User: The target is a DUF1871 family protein from Bdellovibrio sp.

Target sequence: MKANDEVKNILMNDWDPIGIKANAKAKAEYDQYALRIVGMLYNGTTLDKLVKYLDSVVTEDLGLPSNRNKSIEVSKKLLAINL

Starting antibody Fv, with heavy (HC) and light (LC) chains each numbered sequentially: VH: EVQLVQSGPELKKPGASVKVSCKASGYFFTIFAMNWVRQAPGQGLEWMGWINTRTGKPTYADDFKGRFVFSLDTSVSTAYLQISSLKAEDTAVYYCERRGPDNNWGQGTLVTVSS VL: DIQVTQSPSSLSASVGDRVTITCITSTDSEDTLNWYQQKPGKVPKLLISGAFLLEPGVPSRFSGSGSGTDFTLTISSLQPEDVATYYCLQKKNQPRTFGQGTKVEIK

Predicted complex (target, then binder):
Amino acid sequence: MKANDEVKNILMNDWDPIGIKANAKAKAEYDQYALRIVGMLYNGTTLDKLVKYLDSVVTEDLGLPSNRNKSIEVSKKLLAINL
Amino acid sequence: EVQLVQSGPELKKPGASVKVSCKASGYFFTIFAMNWVRQAPGQGLEWMGWINTRTGKPTYADDFKGRFVFSLDTSVSTAYLQISSLKAEDTAVYYCERRGPDNNWGQGTLVTVSS
Amino acid sequence: DIQVTQSPSSLSASVGDRVTITCITSTDSEDTLNWYQQKPGKVPKLLISGAFLLEPGVPSRFSGSGSGTDFTLTISSLQPEDVATYYCLQKKNQPRTFGQGTKVEIK
């Protein structure tokens, strides 16, 4: 399985801050974030950087309250991907 | 795919008002916040502020607090910028830009304010 | 108030030259800086996000580096189609702030 597909699955199934995983028309909405995260993973990112990135997306892009615990949980799964 | 289509150019006199529209398509409008960016002729880009498309709450950069109002009509996936008491210095291209990691800008709306 | 200073404000270089544009922020922006290209009469185009991540479809001659307050956009071999004004944007701290721009021309 390609790293991009694994990242997309984690973002949709484990992160999904907007709650769109059941909406087939919305499934692509996280794809650009997945591309960014794949780039970060291949460039040797850290847990702290991924946590900060995910939380910034939640607050800055999506206009939602910070959810640092979720960002930590998801970032650990992302770092576990076998590149 | 994602498109942001803005209303056409406006020619206004000082003291008038203008309302620029930015119609979004290709995604769920309320997922991503919307920025507004100004560019006066021959000048650089200037971030004006943003609007939360879920709540409708605007945030303005300091220089844009007052005569500038961001609003939405979510039923037609459209963001608006209204400028009241227009001044000659408001002459600029006004862009909407979807917040996110990607390259999603409206085509820009030229507002010209002259007597 | 956040200040973002680009240098140089303009430059002229030959096809094939290495071009370097710098962006210095008055506050720690971590690695949240974006680079945009704007050709005359066109909308800005995002080239690089997160200081160093190349956007899809952007030629590999473009690269970004830096973190904190000092950031660099590099064009490894300038091409005629790279004639544009380049802007950085810091978005870590409110308000989001563009640099004043760097105009790149071919000699």

Reply: Nothing here is measured; the structures and the effects on binding are all computed predictions.

User: How's binding affected by serine in place of HC Arg98?

Reply: Negatively, in the prediction, so the starting design remains the parent, the one each swap builds on. This CDR-H3 arginine only grazes target Glu29, yet with serine the complex has no reliable model. Arginine may offer charge attraction or support the loop's shape.

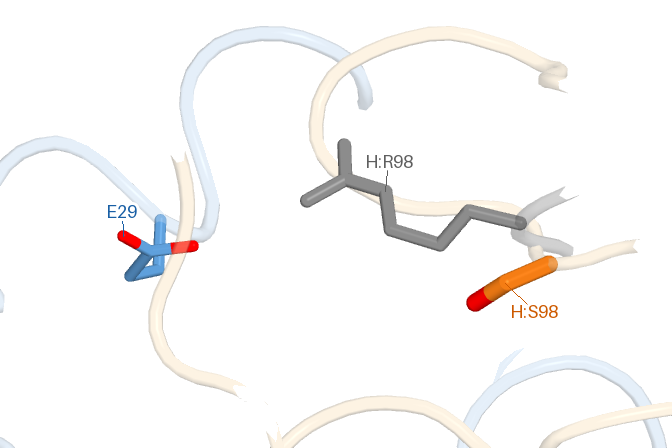
Serine (orange) in place of HC Arg98 (gray), with target Glu29 (blue). The close-ups each come from a single predicted structure, whose polar contacts are dashed; the description keeps to bonds found in a majority of the models.

User: Any binding benefit from tyrosine in place of HC Pro101 plus tryptophan in place of LC Leu53?

Reply: None. The pair is a predicted liability and is dropped. The proline rests against target Gln32, Tyr33 and Arg36, with a backbone hydrogen bond to Arg36, while the CDR-L2 leucine meets target Gly39. The variant cannot be placed with confidence. Crowding is plausible, but neither swap can be singled out.

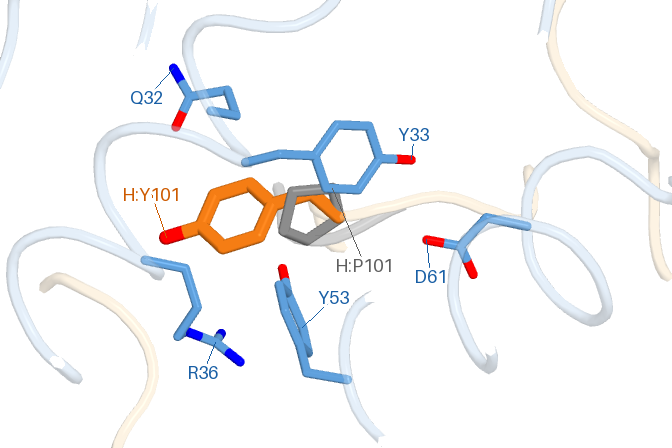
Tyrosine in place of HC Pro101, with target Gln32, Tyr33 and Arg36.

User: Does threonine in place of HC Asn52 favour binding or disfavour it?

Reply: It favours predicted binding, and this becomes the parent. Both residues hydrogen-bond from CDR-H2 to the backbone of target Gly63, but threonine also packs against it. Its compact, branched side chain may fit this target loop better, even though HC Arg54 loses a hydrogen bond to the target Leu62 backbone and LC Gln94 loses one to target Glu60. HC Arg54 also gains contact with target Ile18.

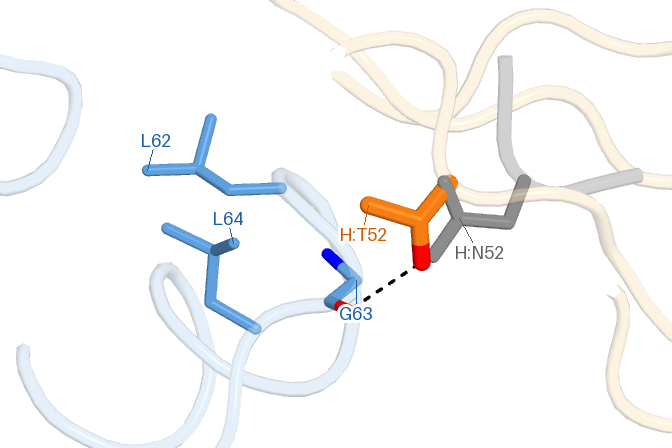
Threonine in place of HC Asn52, with target Leu62, Gly63 and Leu64.

User: Does aspartate in place of HC Gly100 weaken or strengthen the grip?

Reply: It greatly weakens the predicted grip, so glycine stays. This CDR-H3 residue lightly brushes target Tyr33 and Asp61. No dependable structure emerges with aspartate, which may crowd the spot and repel Asp61.

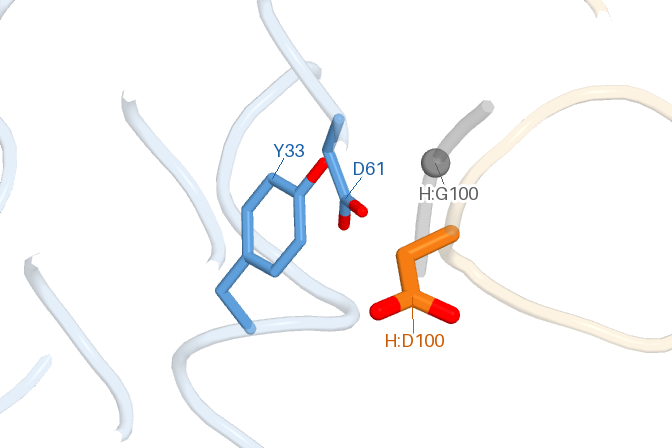
Aspartate in place of HC Gly100, with target Tyr33 and Asp61.

User: Do tyrosines in place of HC Phe28 and HC Arg99 sacrifice binding strength?

Reply: Yes, a great deal of predicted strength, and the parent stands. HC Phe28 lies against target Lys25, Ala26 and Glu29, its backbone hydrogen-bonding to Glu29, and HC Arg99 leans on target Asp61. The variant's placement is too uncertain to show new contacts, and either swap could be responsible.

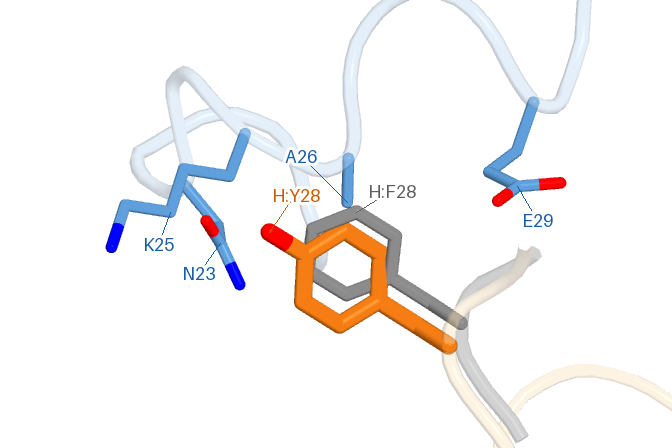
Tyrosine in place of HC Phe28, with target Lys25, Ala26 and Glu29.

User: How's binding affected by methionine in place of HC Ile31?

Reply: It isn't, really, as modelled, so isoleucine stays. Methionine keeps this CDR-H1 position's contacts with target Ile18 and Glu29 and extends to Tyr30 and Leu62, while HC Phe28 loses touch with target Lys25. The longer reach brings no clear gain.

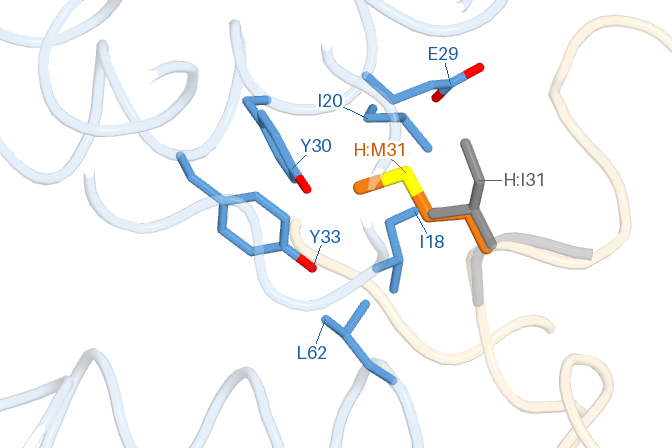
Methionine in place of HC Ile31, with target Ile18, Glu29, Tyr30 and Leu62.

User: Any benefit this round from lysine in place of HC Arg99 with asparagine in place of HC Gly100?

Reply: None. Predicted binding falls, and neither is kept. Lysine retains the contact with target Asp61 and adds a salt bridge to it, and asparagine presses on target Tyr33 and Asp61, which glycine only skims. These added contacts don't explain the loss.

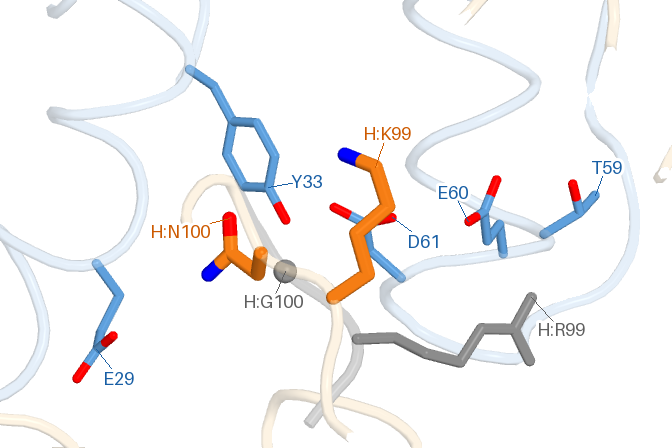
Lysine and asparagine in place of HC Arg99 and Gly100, with target Tyr33 and Asp61.

User: Does leucine in place of HC Gly100 favour binding or disfavour it?

Reply: It disfavours binding in the prediction and is set aside. Like glycine, leucine scarcely meets target Tyr33 and Asp61. Since acidic, polar and hydrophobic replacements all appear in poorer designs, the loop may need a backbone shape that glycine adopts most easily.

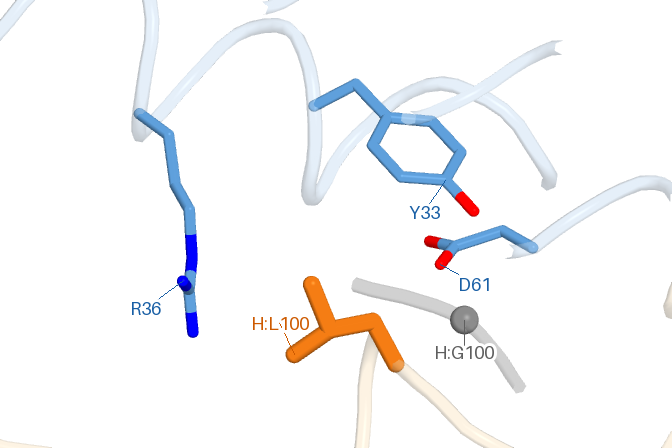
Leucine in place of HC Gly100, with target Tyr33, Arg36 and Asp61.

User: Does leucine in place of HC Phe32 weaken or strengthen the grip?

Reply: Neither. The modelled grip is essentially unchanged, and phenylalanine stays. Its ring sits against target Tyr33 and Leu62, whereas leucine contacts target Asp61. LC Gln94 regains its hydrogen bond to target Glu60 and HC Phe28 loses its backbone bond to target Glu29, so the changes may cancel.

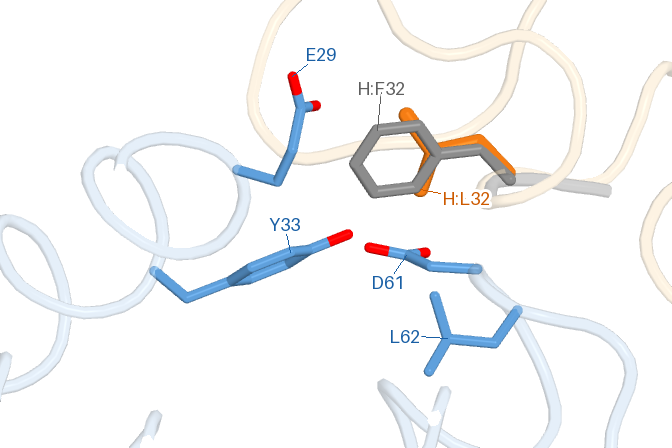
Leucine in place of HC Phe32, with target Tyr33, Asp61 and Leu62.

User: Does tyrosine in place of LC Asp31 sacrifice binding strength?

Reply: Yes, predicted strength drops, so the parent holds. The CDR-L1 aspartate is just within reach of target Lys49 and Lys52. Tyrosine settles against Lys49, while HC Thr52 loses its packing with target Gly63. A negative charge near those lysines may be worth more than a ring.

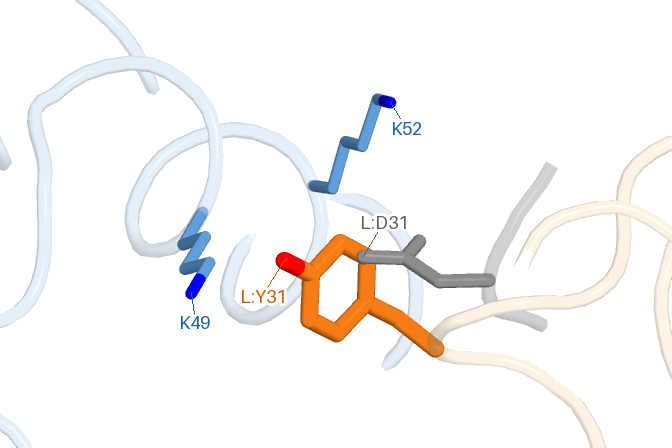
Tyrosine in place of LC Asp31, with target Lys49 and Lys52.

User: How's binding affected by proline in place of HC Arg99?

Reply: Very positively, by prediction, and proline joins HC Thr52 in the new parent. Both arginine and proline rest on target Asp61, so contacts don't account for the gain. Proline restricts the backbone and may hold CDR-H3 in a shape suited to the target.

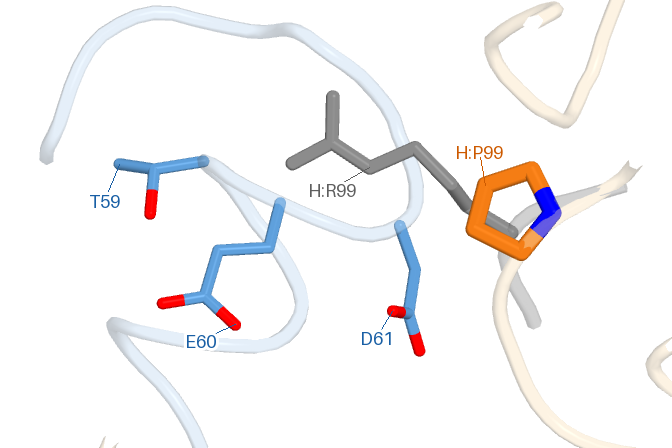
Proline in place of HC Arg99, with target Thr59, Glu60 and Asp61.

User: Any binding benefit from asparagine in place of HC Ala33?

Reply: None. It's a predicted liability, and alanine stays. Asparagine preserves the backbone-to-backbone hydrogen bond with target Asp61, packs against that residue and bonds to the target Glu60 backbone. However, HC Thr52 and Arg54 lose hydrogen bonds to the backbones of target Gly63 and Ile18, respectively. A larger residue here may displace CDR-H2.

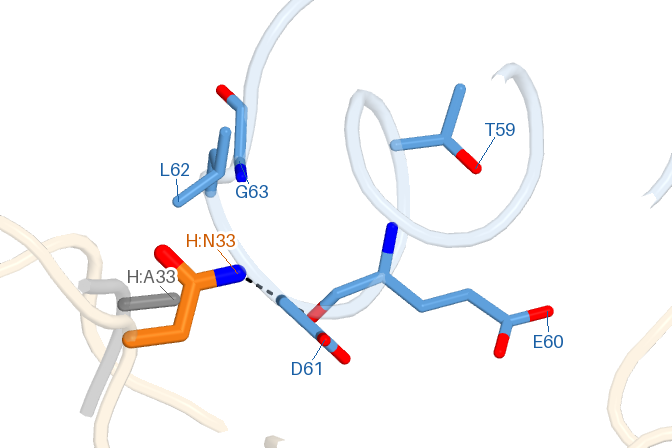
Asparagine in place of HC Ala33, with target Glu60, Asp61 and Gly63.

User: Does aspartate in place of HC Pro101 favour binding or disfavour it?

Reply: It strongly disfavours modelled binding, so proline remains. Proline's packing against target Gln32 and Tyr33 gives way to a backbone hydrogen bond to Gln32, a salt bridge with target Arg36 and a hydrogen bond to target Tyr53. HC Ile31 picks up target Ile20, and HC Arg54 loses its bond to target Ile18. The polar contacts probably cannot repay the lost packing and rigidity, or the cost of stripping water from a charge.

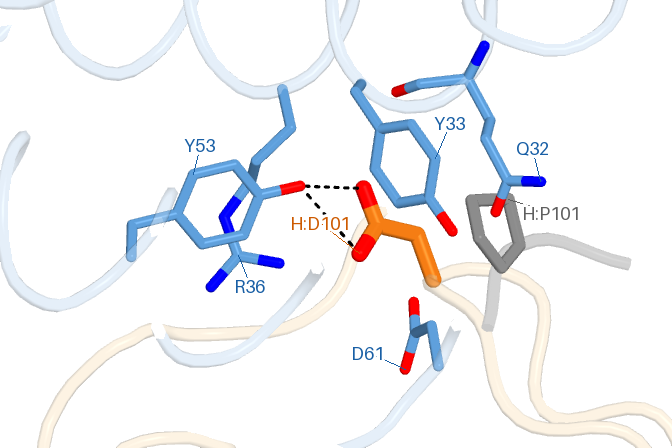
Aspartate in place of HC Pro101, with target Gln32, Tyr33, Arg36 and Tyr53.

User: Does tryptophan in place of HC Phe32, with proline in place of HC Ala33, weaken or strengthen the grip?

Reply: The pair sharply weakens the predicted grip and is discarded. Tryptophan meets target Tyr33, Asp61 and Leu62, as phenylalanine does in this parent. Proline touches Asp61 and Leu62 but lacks an amide hydrogen, and alanine's backbone bond with Asp61 disappears. HC Thr52 lets go of target Gly63 and HC Phe28 loses its bond to target Glu29, though LC Arg96 gains one to the target Glu60 backbone. The lost bonds are a plausible cause, but neither swap is isolated.

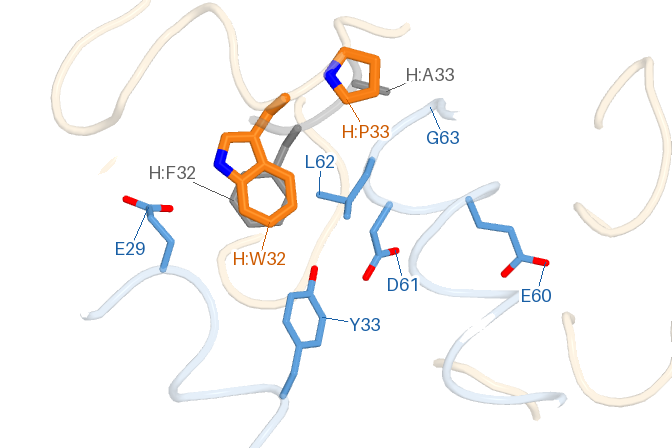
Tryptophan and proline in place of HC Phe32 and Ala33, with target Tyr33, Asp61, Leu62 and Gly63.

User: Does asparagine in place of LC Thr32, with tyrosine in place of LC Glu55, sacrifice binding strength?

Reply: Yes, the computed loss is large, and the parent is unchanged. Threonine hardly reaches target Glu60, and asparagine only skims target Ser56 and Glu60. The CDR-L2 glutamate forms a salt bridge with target Arg36, which tyrosine merely brushes. Losing that charge pair is the likelier cause, though this round cannot separate the swaps.

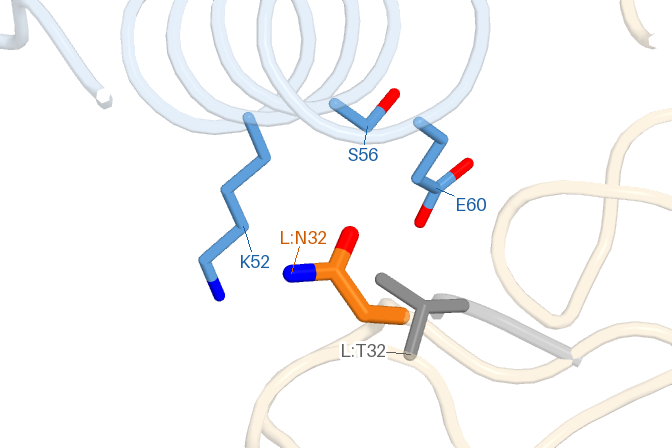
Asparagine in place of LC Thr32, with target Lys52, Ser56 and Glu60.

User: How's binding affected by glutamine in place of HC Pro99?

Reply: Very negatively, in the prediction, so proline is retained. It sits against target Asp61, whereas glutamine yields no trustworthy bound arrangement. That fits the idea that this position benefits from a constrained backbone.

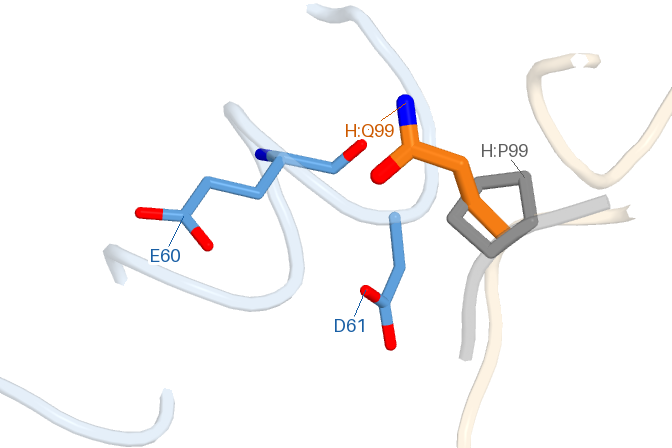
Glutamine in place of HC Pro99, with target Glu60 and Asp61.

User: Any binding benefit from asparagine in place of HC Asp102 plus arginine in place of LC Ser49?

Reply: Yes, a predicted benefit, and both enter the parent. HC position 102 only grazes target Gln32 either way. The LC framework serine hydrogen-bonds to target Arg36, whereas arginine lies against target Tyr53, hydrogen-bonds to Ser56 and forms salt bridges with Glu60 and Asp61. The LC Leu54 backbone now bonds to target Arg36, while HC Arg54 loses its bond to target Ile18. A long, positive side chain seems well matched to this acidic patch, although removing the HC aspartate's charge may also help.

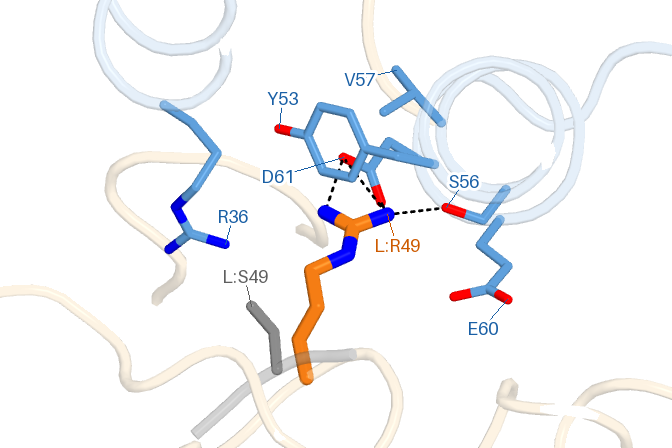
Arginine in place of LC Ser49, with target Arg36, Tyr53, Ser56, Glu60 and Asp61.

User: Does tryptophan in place of HC Pro99, with phenylalanine in place of HC Pro101, favour binding or disfavour it?

Reply: The pair heavily disfavours predicted binding and is not kept. Tryptophan adds target Glu60 to proline's contact with Asp61. Phenylalanine keeps target Gln32 and Tyr33, adds Arg36 and makes a backbone hydrogen bond to Tyr33. But LC Arg49 loses its hold on target Tyr53, Ser56 and Glu60. The bulky rings may push it aside while also costing the loop its rigidity.

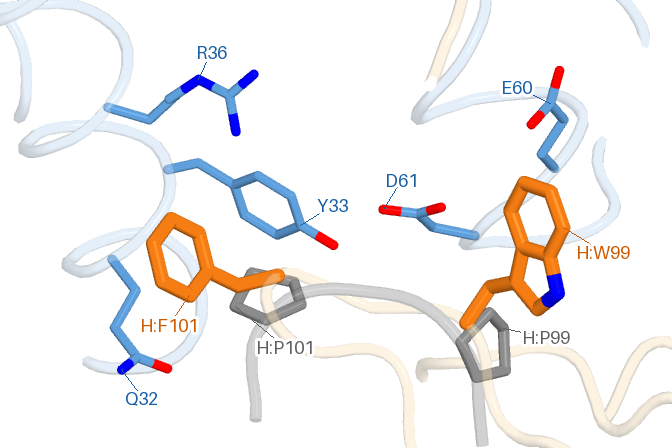
Tryptophan and phenylalanine in place of HC Pro99 and Pro101, with target Gln32, Tyr33, Arg36, Glu60 and Asp61.

User: Which design comes out best overall?

Reply: The one carrying HC Thr52, HC Pro99, HC Asn102 and LC Arg49. It is predicted to bind far better than the start, with a confidently modelled interface.

Its sequence: VH: EVQLVQSGPELKKPGASVKVSCKASGYFFTIFAMNWVRQAPGQGLEWMGWITTRTGKPTYADDFKGRFVFSLDTSVSTAYLQISSLKAEDTAVYYCERPGPNNNWGQGTLVTVSS VL: DIQVTQSPSSLSASVGDRVTITCITSTDSEDTLNWYQQKPGKVPKLLIRGAFLLEPGVPSRFSGSGSGTDFTLTISSLQPEDVATYYCLQKKNQPRTFGQGTKVEIK

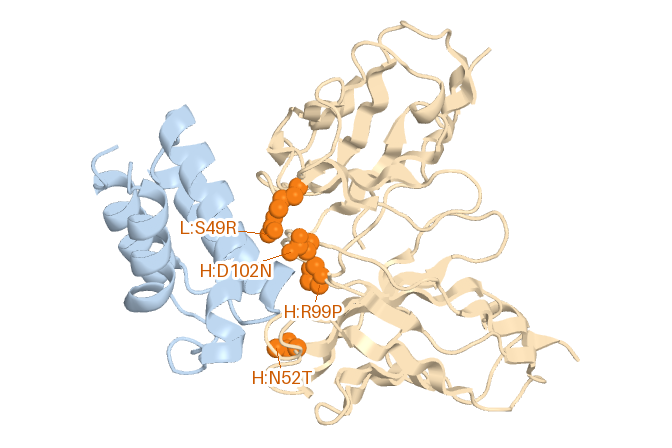
The final complex, with the target pale blue, the binder pale orange and the changed side chains as orange spheres.

User: What does this target want from a binder?

Reply: The predictions favour an interface built around target Glu60 and Asp61. Positive side chains meet that patch, LC Arg49 reaching both and LC Lys91 pairing with Glu60, while a small HC Ala33 bonds backbone to backbone with Asp61. Acidic LC Glu55 and Glu30 pair with target Arg36 and Arg68, respectively.

They also favour a compact proline, glycine, proline stretch at HC 99 to 101 against target Asp61, Gln32 and Tyr33, with HC Arg98 retained, and threonine at HC 52 beside target Gly63. Hydrophobic HC Phe28, Ile31 and Phe32 cover the surface around target Ile18, Glu29 and Leu62, with methionine tolerated at HC 31 and leucine at HC 32.

The predictions argue against a side chain at HC 100, replacing either of those prolines, enlarging HC Ala33, or removing LC acids near the target's basic residues. Extra contacts alone are a poor guide, especially when they disturb neighbouring hydrogen bonds and salt bridges.